The target is GK0828, a UPF0738 family protein from Bacillaceae. Its binding site spans several strands, their adjoining loops and a neighbouring helical surface, and the binder is a 122-residue nanobody.

Target sequence: MNEKWIVERVEREGGRLWLYVNDAPVPLARVTPKRHMLVDSDALAFAYILETDDRFLYVMIPKPWWPELKAALDAKEPVWLRCGERTLELEQFHDELSYLLENIRGNANYGEALEQAVQDVFFEQ

Starting nanobody: QWQLVESGGGLVQAGGSLRLSCTASGFTVSNYIMGWYRQTAGNEREWVAAILRGDLALYADSVKGRFTISRDNAKNTVYLQMNSLKPEDTAVYYCAAIFPGIIFSASNVKYWGQGTPVTVSS

Predicted structure:
């Protein structure tokens, strides 16, 4: 299975959404943002794809942080990954997230829990 | 009215190569994540490779560097080039159309092909 980095803390600061990971197994200087996102319906988490050497890595953003994603999406704030002193912009994050939300919305094939969580956080009336 | 038809499987000696093809009808492959799964007797289907929007290819660790997934949207066809084949690659290979954004579970596959058997002899 490809390696997952779980976002442990999120902050909106300085016009950016900051995603914090600890104990990254490789330095951020050695990773490339792949400009793609996926979703893990079992974990209720969005995943942003990174690549280092020949391996893919996934920045996992579990549901507790989704309200902050919604806020950043609405405010068009760039999303940045931080591990210690190193930072990396997650390019195309909003476009990819919006694409996922559009495909999940009203689509029970993604699983009822995921569909409901997306509706509740991103599309609340 | 939806169909995925795999071809290209067969018997090959270890170290050899095979190219699998998967042609879709009734839907457009570029609207989905297209992928390959494989299954051995008595086991669950396991993910092998996927090709995303913009042709980003992802691979299971066990095949990365040996297998290549590609897509020809004009032919509505997905390919899996399998090089340096090993006896543990012996399986039935399934083409899959997967809902956009999701590849972590076989339960989220929208369309399955019928499968094409691959046997790698030592």

All structures and effects on binding described here are computed predictions, with no laboratory measurement behind them. Numbering runs sequentially along each chain, not by an antibody scheme, and residues belong to the binder unless marked as the target's.

At the start, CDR2 rests against target His36, Leu38 and Ile49, with Arg53 forming a salt bridge to target Glu96. CDR3 pairs its backbone with target Val39 and reaches target Tyr99 and Tyr110. Each candidate is built on, and compared with, the best design so far, called the baseline.

## Candidate 1

Carrying Arg53→Asn, Leu56→Arg and Ser105→Asp, the binder is predicted to bind far more weakly than the baseline. No reliable pose emerges, so explanations are inferences from the old contacts. Asparagine cannot reproduce the salt bridge to target Glu96, Arg56 would bring positive charge near target Lys34, and Asp105 negative charge near target Asp42.

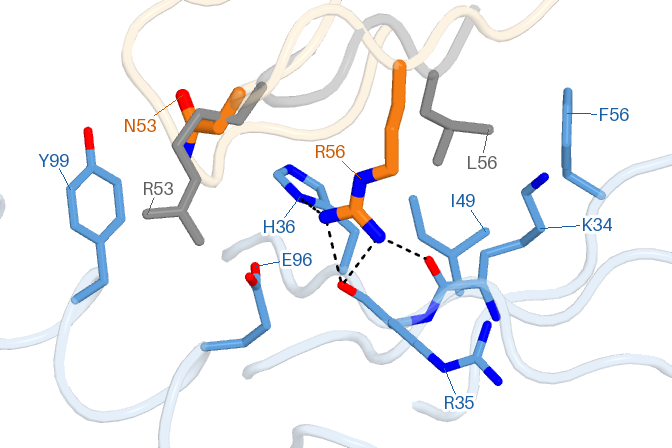
Leu56→Arg and Arg53→Asn, old side chains gray and new ones orange, with target Lys34, His36 and Glu96 in blue. Here and below, any dashes link polar atoms that lie close in one sampled model; some don't hold up in repeat predictions, and the text doesn't count them.

## Candidate 2

With Leu52→Gln, Ile102→Tyr and Asn108→Asp, the modelled interface is much worse than the baseline's. Gln52 keeps target His36 but loses target Leu38. Tyr102 adds a hydrogen bond to the backbone of target Tyr110, and Asp108 still bonds to target Ser41. Lost hydrophobic packing, or an acid near target Asp40 and Asp42, may outweigh the new bond.

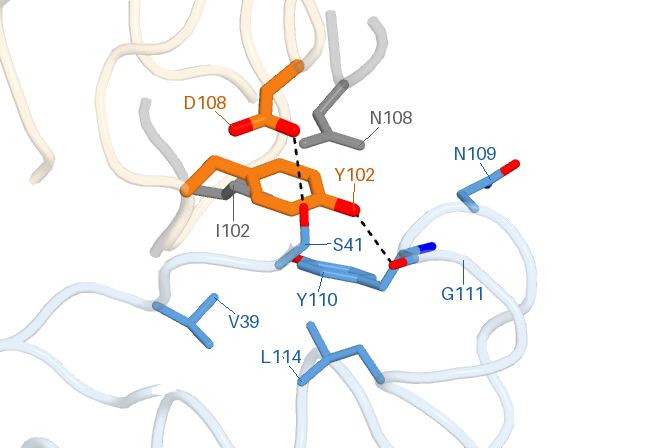
Ile102→Tyr and Asn108→Asp with target Val39, Ser41 and Tyr110.

## Candidate 3

The model suggests that Ile33→Tyr, Tyr59→Arg and Phe104→Tyr leave affinity about where it was. Position 33 remains marginal, and Arg59 gains a hydrogen bond to the backbone of target Asp54. Position 104 trades packing on target Leu38, Asp40 and Tyr58 for a hydrogen bond to that tyrosine. Gains and losses plausibly cancel, and the starting design remains the baseline.

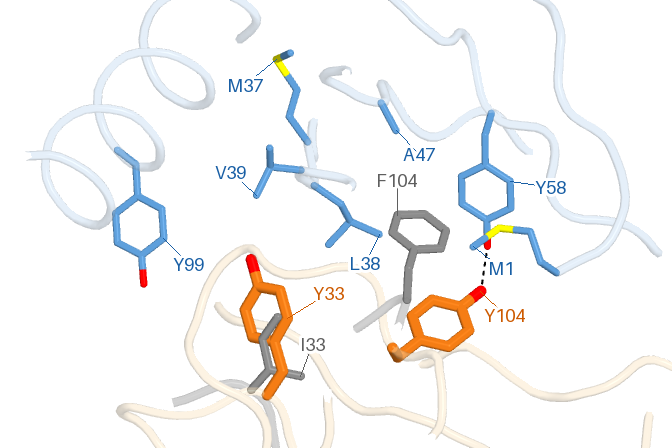
Phe104→Tyr and Ile33→Tyr with target Leu38, Tyr58 and Tyr99.

## Candidate 4

Setting Leu56→Phe, Phe99→Pro and Ile103→Val against the baseline gives the variant a large advantage in predicted binding. Phe56 keeps target Lys34 and His36 and extends to target Ile49, while Pro99 preserves contact with target Asn109 and Tyr110. Val103 retains target Leu38, adds target Met1 and Asp40, and forms a backbone hydrogen bond with target Val39.

The broader ring and added backbone pairing may both help, although no mutation is tested alone. All three are carried forward.

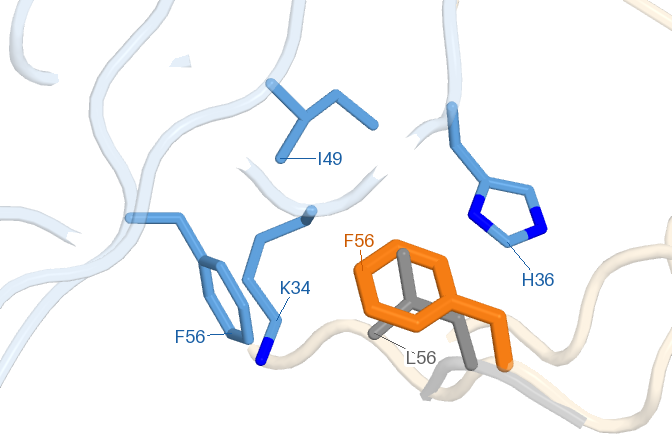
Leu56→Phe with target Lys34, His36, Ile49 and Phe56.

## Candidate 5

If the binder acquires Phe56→Leu, Pro100→Leu and Ile102→Ser, the complex is expected to be less stable. Leu56 falls short of target Ile49. Leu100 keeps its backbone hydrogen bond to target Tyr110 but loses proline's packing on target Tyr99 and Asn103. Small, polar Ser102 only grazes target Val39 and Tyr110, where isoleucine packed. Thinner nonpolar contact is the likely cost.

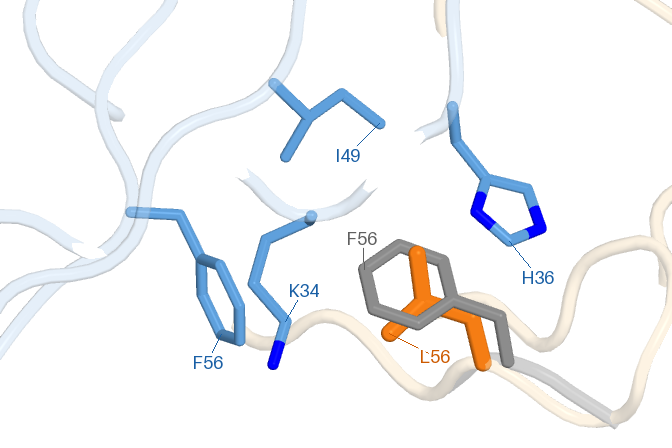
Phe56→Leu with target Lys34, His36 and Ile49.

## Candidate 6

Together, Arg53→Tyr, Phe56→Gln and Lys110→Leu appear highly detrimental to predicted binding. The binder cannot be placed with confidence. Lys110 had only brushed target Asn109, so suspicion falls on removing the charge that paired with target Glu96 and the ring that covered target Ile49.

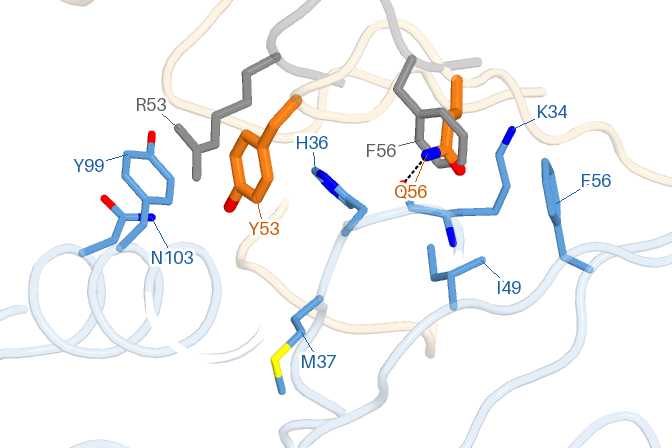
Arg53→Tyr and Phe56→Gln with target His36, Ile49 and Tyr99.

## Candidate 7

Carrying Phe56→Leu, Pro99→Asp and Pro100→Leu, the binder is severely impaired in modelled binding. Leu56 again loses target Ile49, and Asp99 exchanges packing on target Asn109 for a hydrogen bond to target Asn107. Leu100 gains contacts, but the pose shifts and framework Lys64 loses its salt bridge to target Glu51. Removing two adjacent prolines may also loosen CDR3.

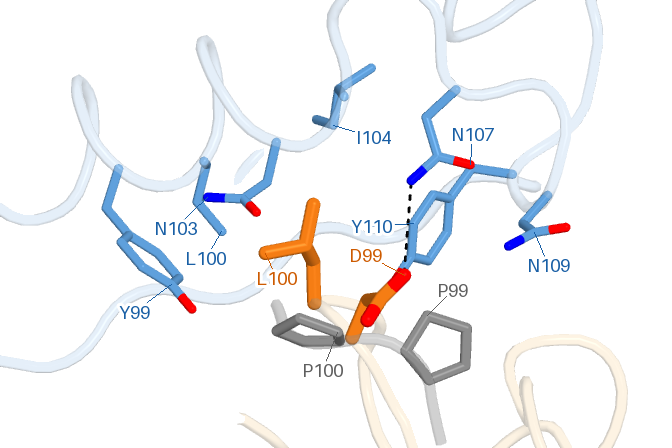
Pro100→Leu and Pro99→Asp with target Tyr99, Asn107 and Tyr110.

## Candidate 8

With Phe56→Leu, Ile102→Gly and Asn108→Phe, the computed interface is far poorer than the baseline's. Phe108 gains packing on target Ser41 and Tyr110, but Leu56 gives up target Ile49, and Gly102 has no side chain to set against target Val39 and Tyr110. Val103 also loses its backbone bond to target Val39, perhaps because glycine makes the loop more flexible.

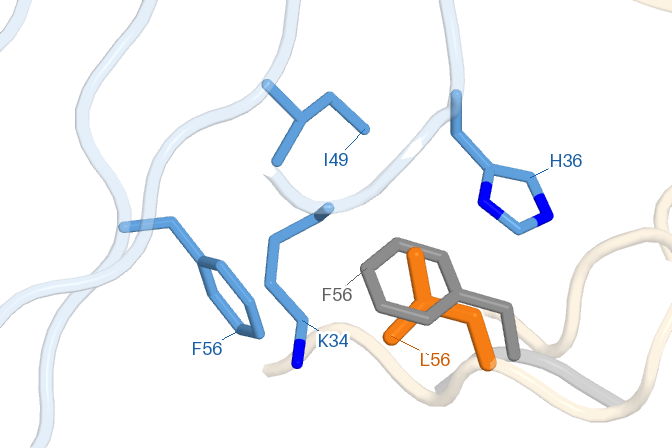
Phe56→Leu with target His36, Ile49 and Phe56.

## Candidate 9

The model suggests that Gly54→Tyr, Ser105→Lys and Ala106→Val leave affinity higher than before. None of these positions had a steady contact. Lys105 now forms salt bridges with target Asp40 and Asp42, whereas Tyr54 merely skims target His36 and Glu96, and Val106 stays unengaged. Charge pairing is therefore the likeliest source of the gain. All three mutations join the baseline.

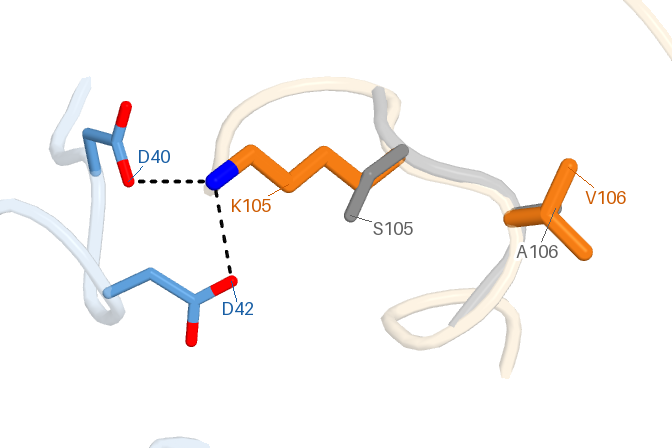
Ser105→Lys and Ala106→Val with target Asp40 and Asp42.

## Candidate 10

Comparing Phe56→Pro, Gly101→His and Val103→Tyr with the baseline, predicted binding heavily favors the baseline. The variant has no trustworthy pose. Gly101 and Val103 both paired their backbones with target Val39, a close approach that bulky rings could obstruct. Proline at 56 removes an aromatic surface and may distort CDR2.

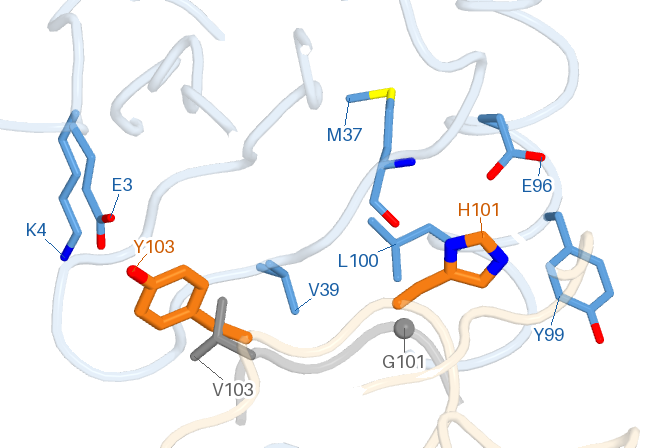
Gly101→His and Val103→Tyr with target Met37, Val39 and Tyr99.

## Candidate 11

Assuming the binder takes on Arg53→Glu, Phe56→Val and Leu58→Lys, the complex is predicted to be much less stable. Its geometry is too uncertain to assign contacts. Glu53 would presumably repel target Glu96, valine offers less reach than phenylalanine, and Lys58 puts a charge where leucine lay against hydrophobic target Ile49 and Phe56.

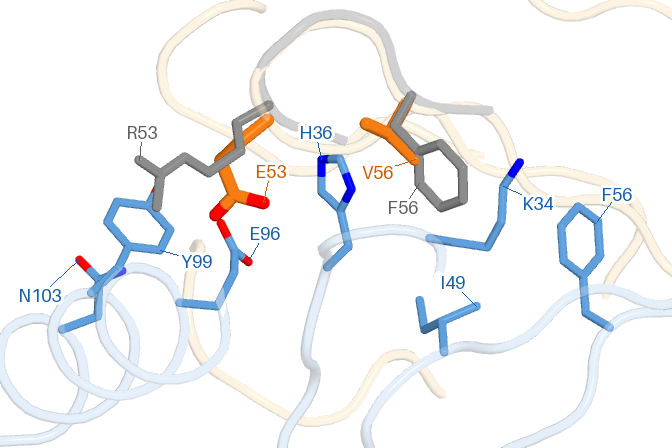
Arg53→Glu and Phe56→Val, laid onto the earlier design's pose, with target His36, Ile49 and Glu96.

## Candidate 12

Phe56→Tyr, Ile102→Gly and Lys105→Gln together appear very harmful to computed binding. Tyr56 holds target His36 but loses target Lys34 and Ile49, hinting that an aromatic ring alone is not enough. Gly102 again sheds the packing on target Val39 and Tyr110, and neutral Gln105 forfeits the salt bridges to target Asp40 and Asp42.

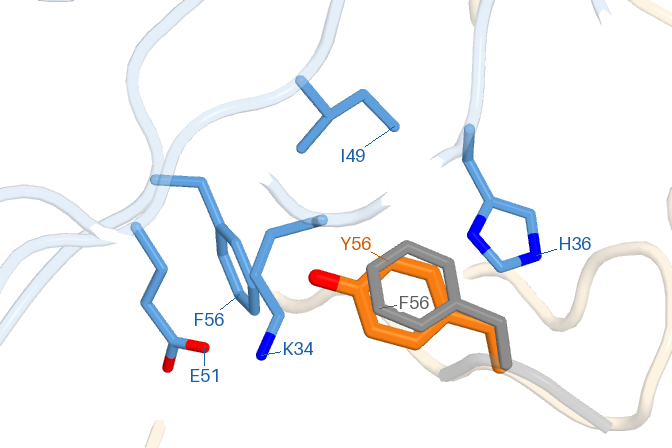
Phe56→Tyr with target Lys34, His36, Ile49 and Glu51.

## Candidate 13

Carrying Pro100→Tyr, Ile102→Leu and Phe104→Met, the binder is predicted to bind better than the baseline. Tyr100 keeps the backbone bond to target Tyr110 and packs on target Tyr99 and Leu100, releasing target Asn103. Leu102 retains target Tyr110 but not target Val39, and Met104 still meets target Leu38.

Lys110 gains a hydrogen bond to target Asn109, but it also does so in candidate 12, so the contacts do not clearly explain the improvement. All three mutations are carried forward.

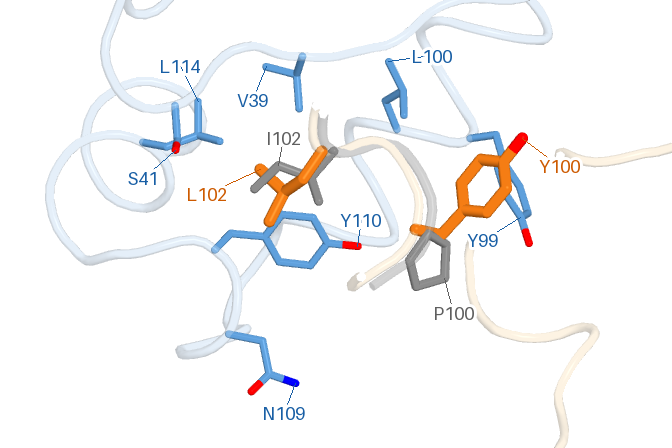
Pro100→Tyr and Ile102→Leu with target Tyr99, Leu100 and Tyr110.

## Candidate 14

With Val103→Met, Lys105→Arg and Lys110→Leu, the modelled interface is roughly equal to the baseline's. Met103 keeps the backbone pairing and adds target Tyr58 and Met60, while Met104 loses target Leu38. Arg105 preserves the salt bridges but approaches positively charged target Lys4, and Leu110 drops the hydrogen bond to target Asn109. These effects seem to offset one another, and the baseline stands.

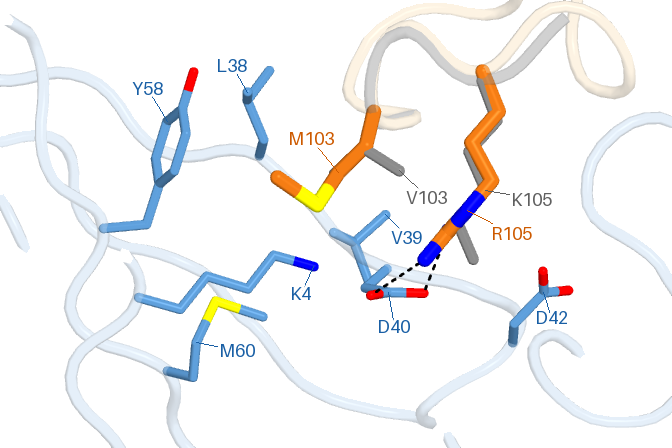
Val103→Met and Lys105→Arg with target Lys4, Asp40, Asp42 and Tyr58.

## Candidate 15

The model suggests that Tyr59→Arg, Tyr100→Asn and Gly101→Arg leave affinity far lower than before. Arg59 leans more fully on target Phe56, but Asn100 loses target Tyr99 and Leu100. Arg101 takes over that packing and pairs with target Glu96, while Arg53 loses its own bridge there, suggesting competition for one partner. Lys64 also loses target Glu51 and Phe56.

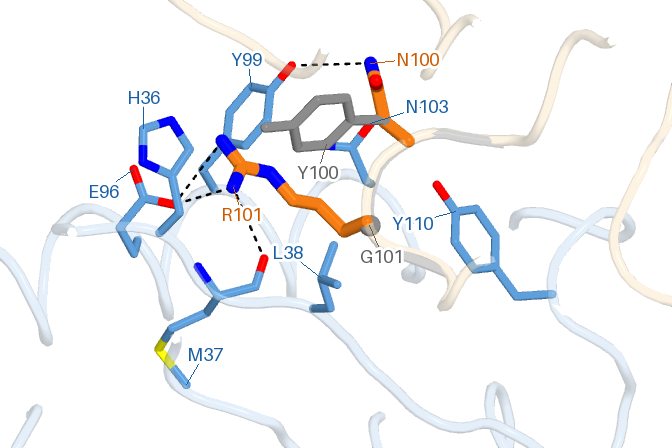
Gly101→Arg and Tyr100→Asn with target Met37, Glu96 and Tyr99.

## Candidate 16

Weighing Tyr54→Val, Leu102→His and Lys105→Asn against the baseline, the advantage in predicted binding goes to the baseline. Position 54 stays peripheral. His102 keeps target Tyr110, adds target Val39 and hydrogen-bonds to target Ser41, but Asn105 scarcely reaches target Asp42. Losing the lysine's salt bridges is the most plausible cause.

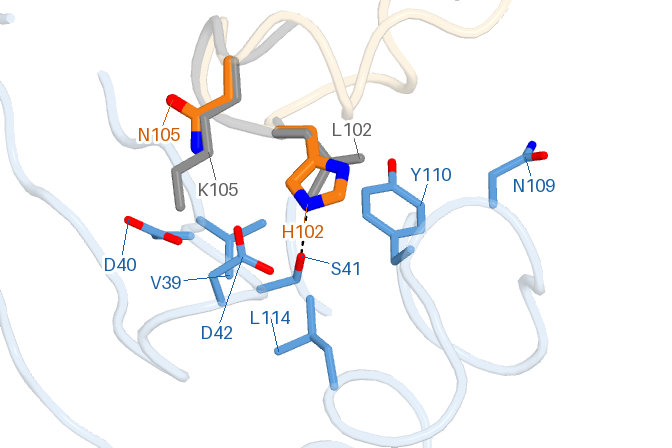
Leu102→His and Lys105→Asn with target Asp40, Ser41, Asp42 and Tyr110.

## The resulting design

Candidate 13 is the best design overall, combining its own mutations with those of candidates 4 and 9. Its interface is confidently modelled, and its predicted binding is far better than that of the starting nanobody.

Final sequence: QWQLVESGGGLVQAGGSLRLSCTASGFTVSNYIMGWYRQTAGNEREWVAAILRYDFALYADSVKGRFTISRDNAKNTVYLQMNSLKPEDTAVYYCAAIPYGLVMKVSNVKYWGQGTPVTVSS

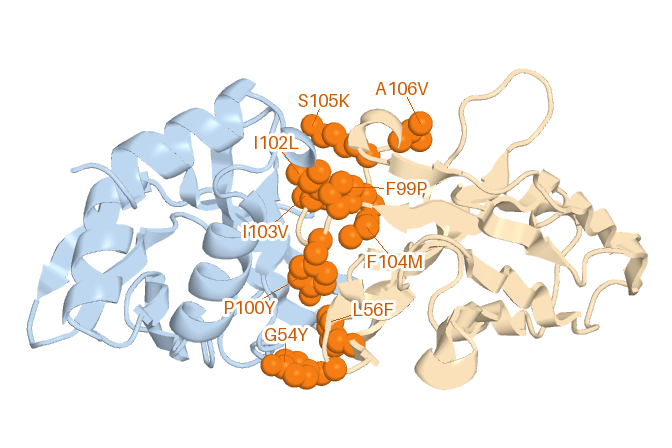
The final complex, target pale blue and binder pale orange, with side chains that differ from the start as orange spheres.

## What this target wants

Because mutations always come in groups here, preferences at single positions are inferences. In CDR2, the predictions favor arginine at 53 facing target Asp95 and Glu96, with phenylalanine at 56 and leucine at 58 covering target Ile49 and Phe56. Framework Lys64 adds a salt bridge to target Glu51.

In CDR3, they favor glycine at 101 and a nonpolar residue such as valine or methionine at 103, both pairing their backbones with target Val39. Pro99, Tyr100 and an aliphatic residue at 102 cover the surface around target Tyr99 and Tyr110, while lysine or arginine at 105 complements target Asp40 and Asp42.

The predictions disfavor designs that remove the positive charge at 53 or 105, replace Phe56, crowd position 101, or shrink 102 to serine or glycine. Extra hydrogen bonds do not appear to repay the loss of this packing and charge pairing.